# Reading a minibinder's interface with a GAF domain protein, one mutation at a time

The surface this binder covers has two parts: a helical stretch bearing proline, alanine, leucine and a few polar and charged side chains, and a neighbouring loop where lysines and arginines mix with hydrophobic residues. It belongs to a GAF domain-containing protein from Enterococcus, and the binder is a 92-residue miniprotein. Every structure and every effect on binding described here comes from computation, not experiment.

Target sequence: MADIKSWLKKEKKLWSCDFIGVAVNTAPFDEVKEIRWRYTQGPADLAHEKIKLRVGRGIAGLVWQTARPQSEKNLQAQPEKLAAYPISRTEKLDSVLAVPVLTPIARASVGPEVIGVLMIGYQKARDFSPEEVAQLTKAAAEVANLLAIKEGEG

Starting binder: SRVEELVALARRLGLSVLVANSNYDSYRERDGEPPAFVLIFPASVDPYDYDPDTLLAFIDAYKDEYYIKMGGKLRRATPAEIEAALREAARQ

Backbone model:
């Protein structure tokens, strides 16, 4: 697993999802966080590049704010959520499960910090079991390591 | 179309408008393609700095559904009701 793009391609097949993505903070040091979908696999072309979320805004911003998994279903029938969740419009997602990417366990003495958001999305409605939430959370720990390696190469 | 007329009105009034034409480019308006979704905000709002709490109106052109923000919630509206809301917002 050489990079996060290859990892996402494999995970997309494993989950049989229409979309998988990792949102990260793209703001410079000392600026207000700017959460963007930096690494994605899905049907939409570059549309996600313009989605800019603050902490607490959109699915990724809400997961970042709470450090807790979030799921949604029947998004396409809910105008308030369509207006609030731009990724649901650009990827035509009807259900999503998003989990926090926390700092790697090796830094536990500082306490975990959200460094990203991992989301899977489906163009059809579905529920997500507690086991699926746990599985995606476990996968997010792999993403944390991949993101840390990328920063260290800097 | 009524959606295109409302977008044009909002822009003439100086309001902030985000037009999403397809799932390929939700932030890019393309000539000759009808809008898919339209979000309208007060003039001071950057539509790319996404804050749904400031939303004035939302249009789902795929479903031909129009909404205005009332009491913190989106309510179904007619195009005429949206036009009136836009003109009121522009008087601020």
């Amino acid at each position: 697993m050489a990079d996060i793009k290859s990892w996402l391609k494999k995970e997309k097949k494993l989950w049989s999802c229409d979309f998988i993505g990792v949102a990260v903070n793209t703001a410079p040091f000392d600026e207000v966080k700017e959460i963007r979908w930096r690494y994605t696999q899905g049907p939409a072309d570059l549309a996600h590049e313009k989605i800019k979320l603050r902490v607490g805004r959109g699915i990724a911003g809400l997961v970042w704010q709470t450090a807790r998994p979030q799921s949604e279903k029947n998004l396409q029938a809910q105008p308030e959520k369509l207006a609030a969740y731009p990724i649901s419009r650009t990827e035509k997602l009807d259900s999503v499960l998003a989990v926090p990417v926390l700092t790697p366990i090796a830094r536990a003495s500082v306490g975990p910090e959200v460094i990203g958001v991992l989301m899977i999305g489906y163009q059809k409605a579905r529920d997500f079991s507690p086991e699926e939430v746990a599985q995606l959370t476990k996968a997010a720990a792999e993403v944390a390591n991949l993101l840390a390696i990328k920063e260290g190469e800097g | 179309s009524r959606v295109e007329e409302l977008v044009a009105l909002a822009r003439r009034l100086g309001l902030s408008v985000l037009v999403a034409n397809s799932n390929y480019d939700s932030y890019r308006e393309r000539d000759g393609e009808p809008p898919a979704f339209v979000l309208i905000f007060p003039a001071s709002v950057d539509p790319y700095d996404y804050d749904p709490d400031t939303l004035l109106a939302f249009i789902d052109a795929y479903k031909d559904e129009y909404y205005i923000k009332m009491g913190g919630k989106l309510r179904r509206a007619t195009p005429a009701e949206i036009e009136a809301a836009l003109r009121e917002a522009a008087r601020q």

Each step makes one mutation in the reference, meaning the best design so far. A mutation is carried forward only if it improves on that reference.

## Step 1: F58V

Binder Phe58, on strand 3, rests against the target's helical residues Pro79, Leu82 and Ala83. Would you expect F58V to loosen the binder's hold?

Result: Yes, the predicted hold loosens, and Phe58 stays. The variant cannot be placed reliably on the target, so its contacts are unknown. Valine is probably too short to cover the patch that the ring reaches.

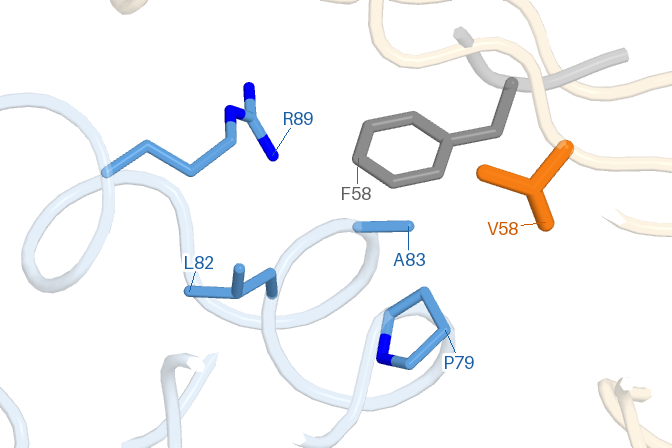
F58V, with the old side chain in gray, the new one in orange, and target Pro79, Leu82, Ala83 and Arg89 in blue. Dashes in these pictures mark polar contacts in a single prediction; a bond that most other predictions lack is treated as absent in the text.

## Step 2: Y50I

From a binder loop, Tyr50 touches target Leu53, Ala83, Ala84 and Pro86, and hydrogen bonds to Arg89 and the Ala83 backbone. Does Y50I improve affinity?

Result: No, predicted affinity drops sharply, so Tyr50 is kept. No trustworthy bound structure emerges. Isoleucine is hydrophobic but has neither ring nor hydroxyl, which suggests that the site depends on tyrosine's shape, its hydrogen bonding, or both.

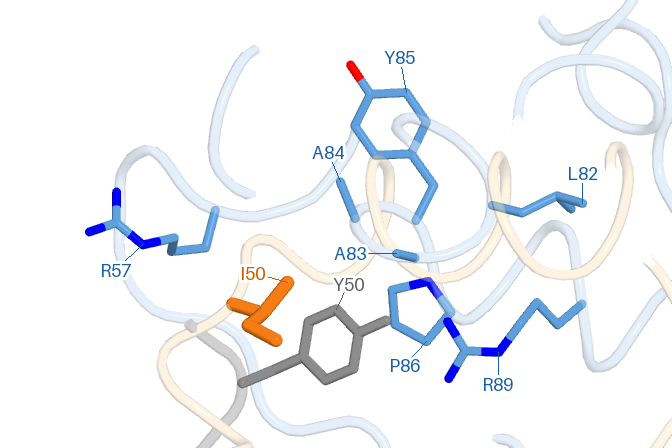
Y50I laid onto the earlier design's pose, with target residues including Ala83, Ala84, Pro86 and Arg89.

## Step 3: Y67G

Tyr67, on binder strand 4, lies against target Pro79. Does Y67G weaken binding?

Result: Yes, modelled binding is much weaker, and Tyr67 stays. How this variant would sit is uncertain. Aromatic rings stack well on proline, so glycine likely gives up useful packing, and its flexibility may also unsettle the strand.

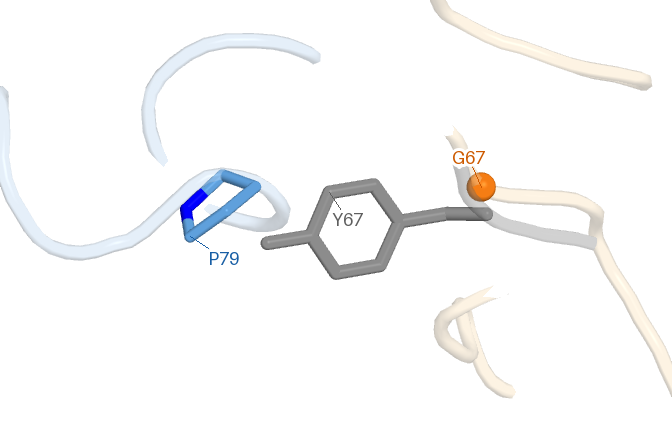
Y67G beside target Pro79.

## Step 4: A20E

Ala20, on binder strand 1, makes no consistent contact with the target. How does A20E affect the favourability of binding?

Result: Computed favourability rises greatly, and the A20E design becomes the reference. Glu20 forms a salt bridge with target Arg89, probably supplying both the reach and the complementary charge that alanine lacks. Elsewhere, binder Tyr50 gives up its hydrogen bond to Arg89, while binder Asp49 gains a salt bridge and a backbone hydrogen bond to target Arg57.

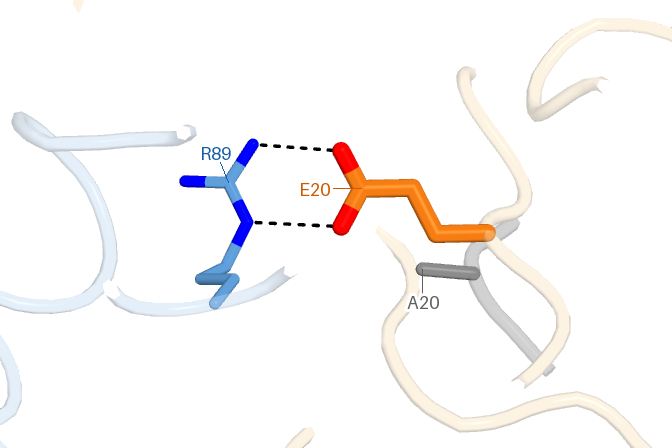
A20E beside target Arg89.

## Step 5: E20Y

Binder Glu20 now pairs with target Arg89. Were the binder to carry E20Y, how would it fare?

Result: Likely far worse than the reference, which keeps Glu20. Tyr20 hydrogen bonds to target Arg89 and lies against it and Thr90, while binder Asp49 loses its links to target Arg57. A neutral hydrogen bond, even with added packing, seems a poor substitute for a charge pair.

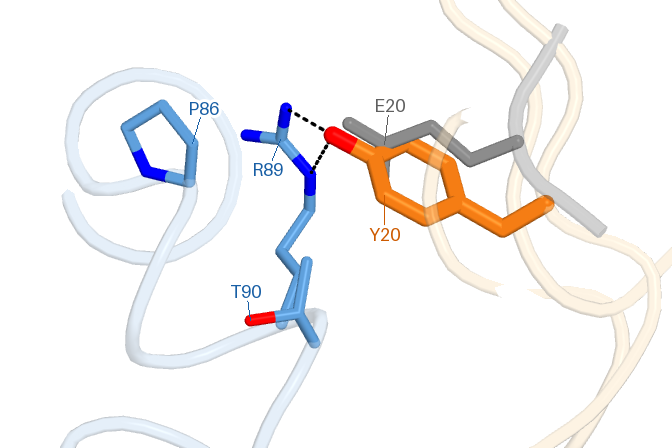
E20Y with target Pro86, Arg89 and Thr90.

## Step 6: F37D

In the reference, Phe37 on binder strand 2 leans on target Leu82 and Arg89. Would you expect F37D to loosen the hold?

Result: Yes, the modelled hold loosens greatly, and Phe37 remains. Asp37 touches target Arg89 and forms a salt bridge with it, but no longer reaches Leu82. The bridge from binder Asp49 to target Arg57 also goes. The new charge pair apparently cannot repay the loss of hydrophobic cover.

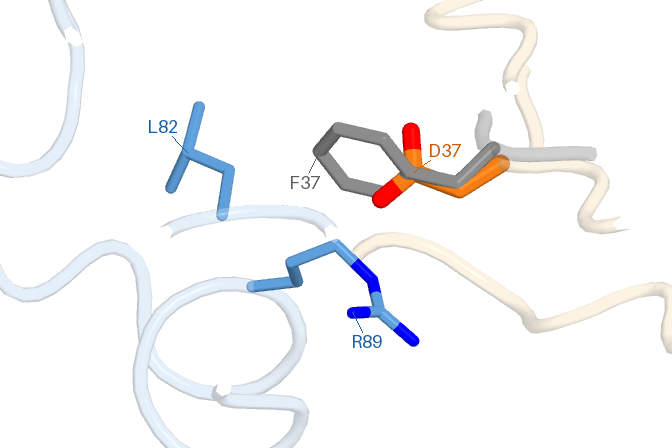
F37D with target Leu82 and Arg89.

## Step 7: P52R

Pro52 sits in a binder loop, against target Ala84. Can you tell whether P52R improves affinity?

Result: Predicted affinity drops, so Pro52 stays. Arg52 finds no lasting partner. Binder Tyr48 picks up target Lys50, but binder Asp49 and Tyr50 let go of target Arg57 and Leu53, respectively. Proline may hold this loop in shape, and a positive charge may be unwelcome near Arg57.

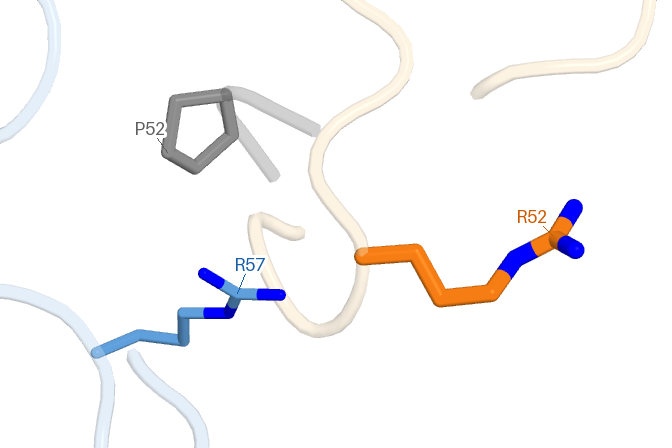
P52R near target Arg57, with the old binder laid onto the new pose.

## Step 8: F58I

In the current reference, binder Phe58 contacts target Arg89 as well as Pro79, Leu82 and Ala83. Does F58I weaken binding?

Result: Yes, by a large predicted margin, and Phe58 is retained. Ile58 reaches only target Pro79. Binder Tyr50 gains contact with target Ala83 and Ala84, but binder Leu39 parts from target Arg89, and binder Asp49 from target Arg57. As with valine, a branched aliphatic side chain seems unable to span what the flat ring covers.

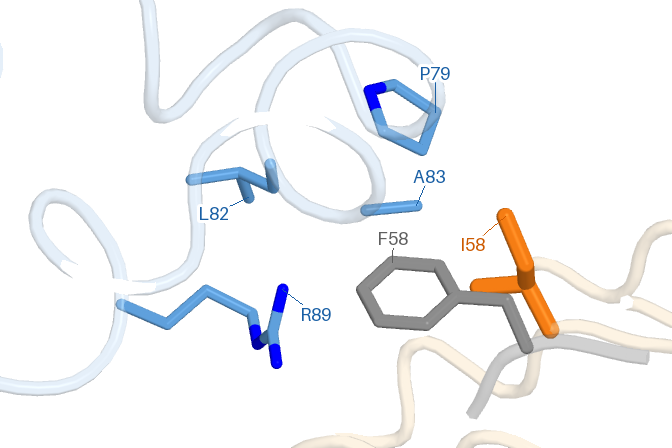
F58I with target Pro79, Leu82, Ala83 and Arg89.

## Step 9: E20W

E20W puts a large aromatic ring where binder Glu20 bridges to target Arg89. What happens to the favourability of binding?

Result: It falls steeply in the prediction, and Glu20 stays. Trp20 settles against target Ile51 and Thr90, but the salt bridge is gone, as is binder Asp49's backbone hydrogen bond to target Arg57. Together with tyrosine, this suggests that charge matters more than bulk here.

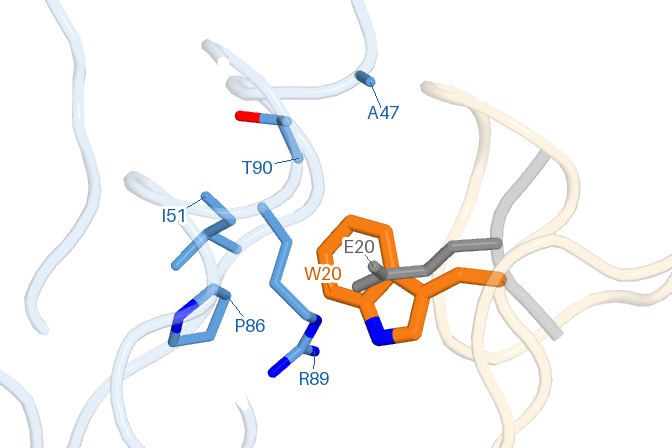
E20W with target Ala47, Ile51, Pro86, Arg89 and Thr90.

## Step 10: S22G

Ser22 lies in a binder loop and has no stable target contact. How would a binder carrying S22G fare?

Result: Likely on par with the reference, so the mutation is not kept. Gly22 does not engage the target either, which probably explains the tie. Binder Asp49 loses its backbone hydrogen bond to target Arg57, and binder Tyr50 its contact with target Leu53, at no evident cost.

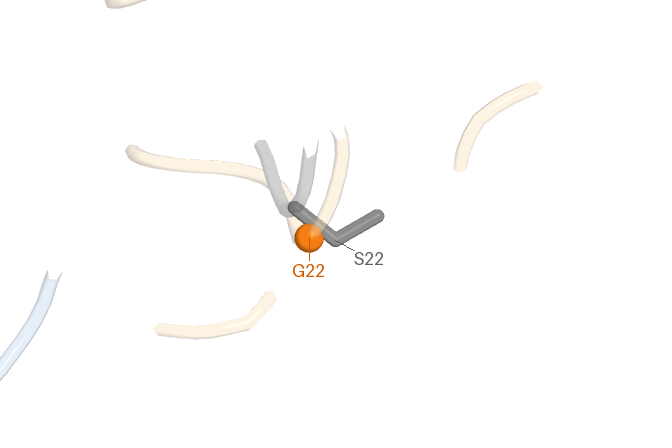
S22G, with no target residue close enough to be drawn.

## Step 11: L74F

Leu74, on binder strand 5, nestles against target Pro79 and Glu80 and makes a backbone hydrogen bond to Glu80. Would you expect L74F to loosen the hold?

Result: Yes, the computed hold loosens, and Leu74 stays. Phe74 touches the same target residues plus Ala83, but the hydrogen bond disappears. Binder Tyr50 gains a hydrogen bond to the target's Ala83 backbone while leaving Leu53 and Pro86. The bigger ring may nudge the strand out of its best position.

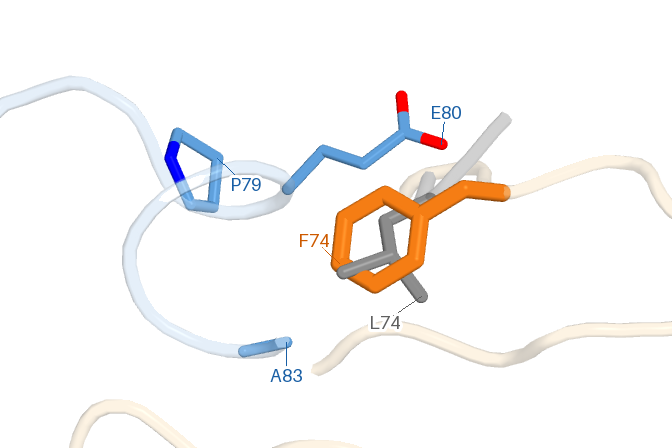
L74F with target Pro79, Glu80 and Ala83.

## Step 12: L39H

Leu39, on binder strand 2, presses against target Arg89. Might L39H improve affinity?

Result: No, modelled affinity falls a long way, and Leu39 is kept. His39 touches target Ala83 instead, and the binder shifts on the target. Binder Asp49 loses target Arg57, and binder Tyr50 loses target Leu53. A polar ring probably fits poorly where leucine can lie along the arginine side chain.

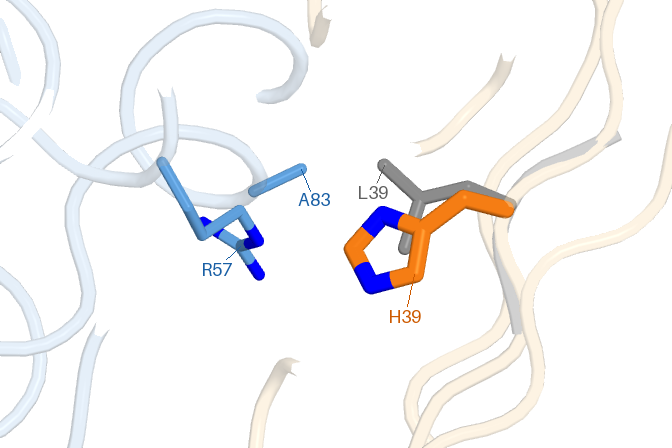
L39H with target Arg57 and Ala83, the old binder laid onto the new pose.

## Step 13: F37E

Binder Phe37 covers target Leu82 and Arg89, and glutamate reaches one carbon further than aspartate. Does F37E weaken binding?

Result: Yes, predicted binding is far weaker, so Phe37 stays. Glu37 contacts target Arg89 and pairs with its charge but misses Leu82, and binder Asp49 loses its backbone hydrogen bond to target Arg57. With binder Glu20 already serving Arg89, another acid may add too little to make up for the ring.

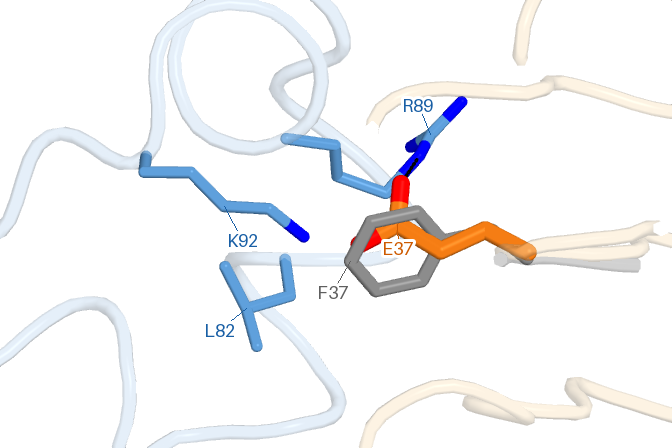
F37E with target Leu82, Arg89 and Lys92.

## Step 14: Y48I

In the reference, the binder's loop residue Tyr48 rests on target Lys52. How does Y48I affect the favourability of binding?

Result: Computed favourability is about the same, and the reference keeps Tyr48. Ile48 touches target Lys52 and Arg54, while binder Asp49 loses its salt bridge to target Arg57. Either side chain seems able to lie against the hydrocarbon stems of the target's loop residues.

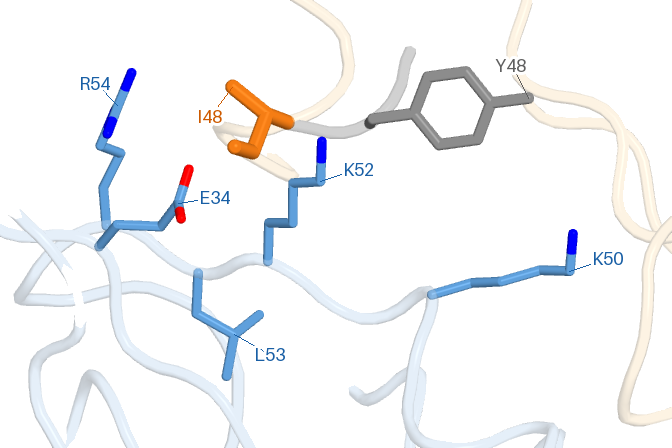
Y48I with target residues including Lys50, Lys52, Leu53 and Arg54.

## Step 15: D51K

Asp51, in the same binder loop, sits against target Arg57 and forms a salt bridge with it. Were the binder to carry D51K, how would it compare?

Result: Likely worse than the reference, so Asp51 remains. Lys51 only grazes target Arg57, plausibly because like charges repel. Binder Asp49 also loses Arg57. Binder Tyr48 gains target Lys50, and binder Tyr50 trades target Leu53 for a hydrogen bond to the Ala83 backbone.

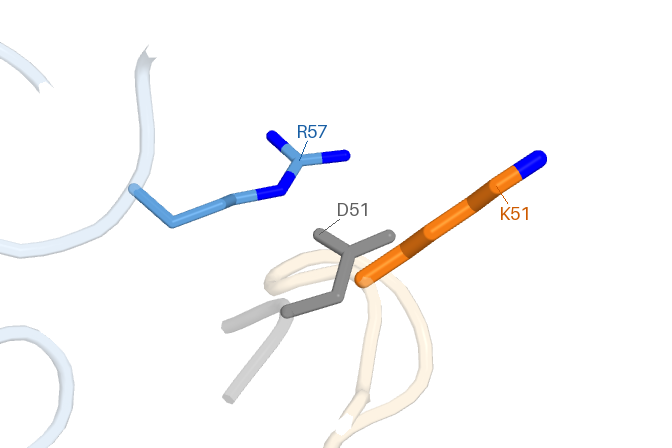
D51K beside target Arg57.

## Step 16: Y62E

Tyr62, in a binder loop, leans on target Lys92. Would you expect Y62E to loosen the hold?

Result: No, the predicted hold tightens, and Y62E joins A20E in the reference. Glu62 itself has no persistent target contact. Binder Tyr48 gains packing with target Lys50 and Ile51 and a backbone-to-backbone hydrogen bond with Lys52. Meanwhile, target Arg57 loses its links to binder Asp49 and its packing with binder Asp51.

These contacts do not clearly explain the gain. One possibility is longer-range attraction between the added negative charge and this basic surface.

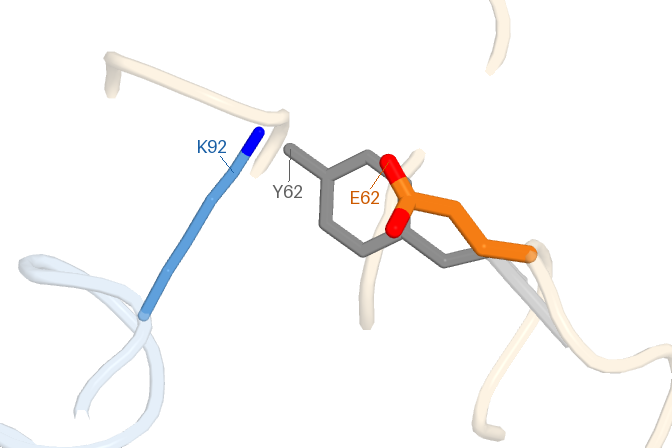
Y62E beside target Lys92.

## Step 17: D51E

Binder Asp51 still forms its salt bridge with target Arg57. Does lengthening the acid with D51E improve affinity?

Result: No, predicted affinity holds about steady, and Asp51 stays. Glu51 keeps the bridge, suggesting that charge counts for more than length here. Other contacts reshuffle: for example, binder Asp49 and Tyr50 gain polar links to target Arg57, while binder Phe37 leaves target Leu82.

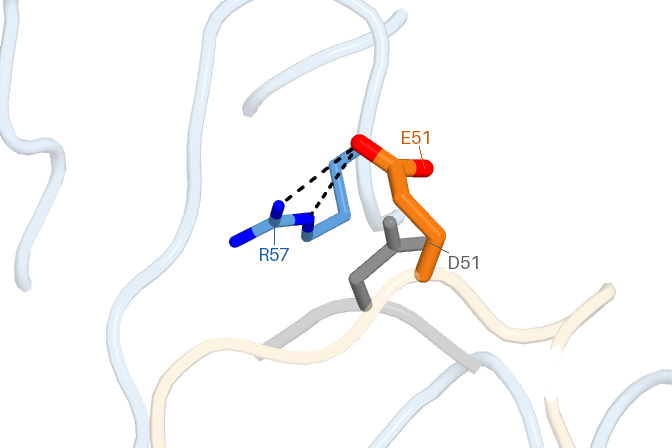
D51E beside target Arg57.

## The best design

The best design of the series carries A20E+Y62E and is predicted to bind far better than the start, with a confidently modelled interface.

Final binder: SRVEELVALARRLGLSVLVENSNYDSYRERDGEPPAFVLIFPASVDPYDYDPDTLLAFIDAEKDEYYIKMGGKLRRATPAEIEAALREAARQ

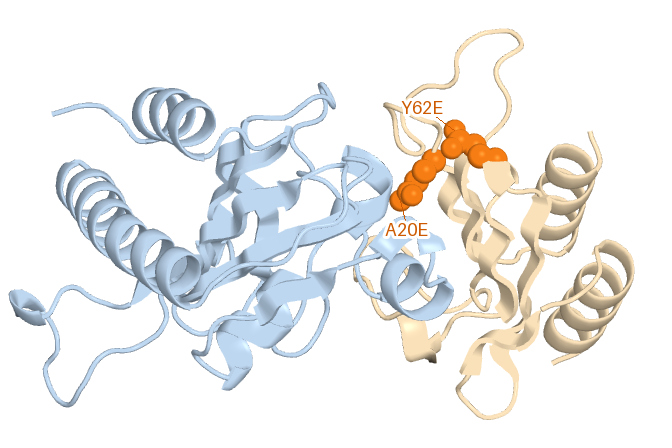
The whole final complex, with the target in pale blue, the binder in pale orange and the side chains that differ from the start as orange spheres.

## What this target wants from a binder

Around target Arg89, the predictions favour an acid with hydrophobic neighbours: glutamate at binder position 20 for the salt bridge, with Phe37 and Leu39 packed alongside. Aromatics at 20, acids at 37 and histidine at 39 all carry large predicted costs, even when they make new contacts.

Over the target's helical patch from Pro79 to Pro86, they favour aromatic rings at binder Tyr50, Phe58 and Tyr67, where every smaller replacement tried does worse. Bigger is not always better, since binder position 74 prefers leucine, with its backbone hydrogen bond intact, to phenylalanine.

Facing target Arg54 and Arg57, the favoured design presents an acidic loop of Asp49, Asp51 and Asp53. Either acid serves at binder position 51, while lysine there, or arginine in place of Pro52, is best avoided. Binder positions 22 and 48 tolerate the changes tried, and glutamate is preferred to tyrosine at 62 despite having no steady partner. Overall, the predictions favour adding negative charge toward this surface wherever it leaves the central hydrophobic packing intact.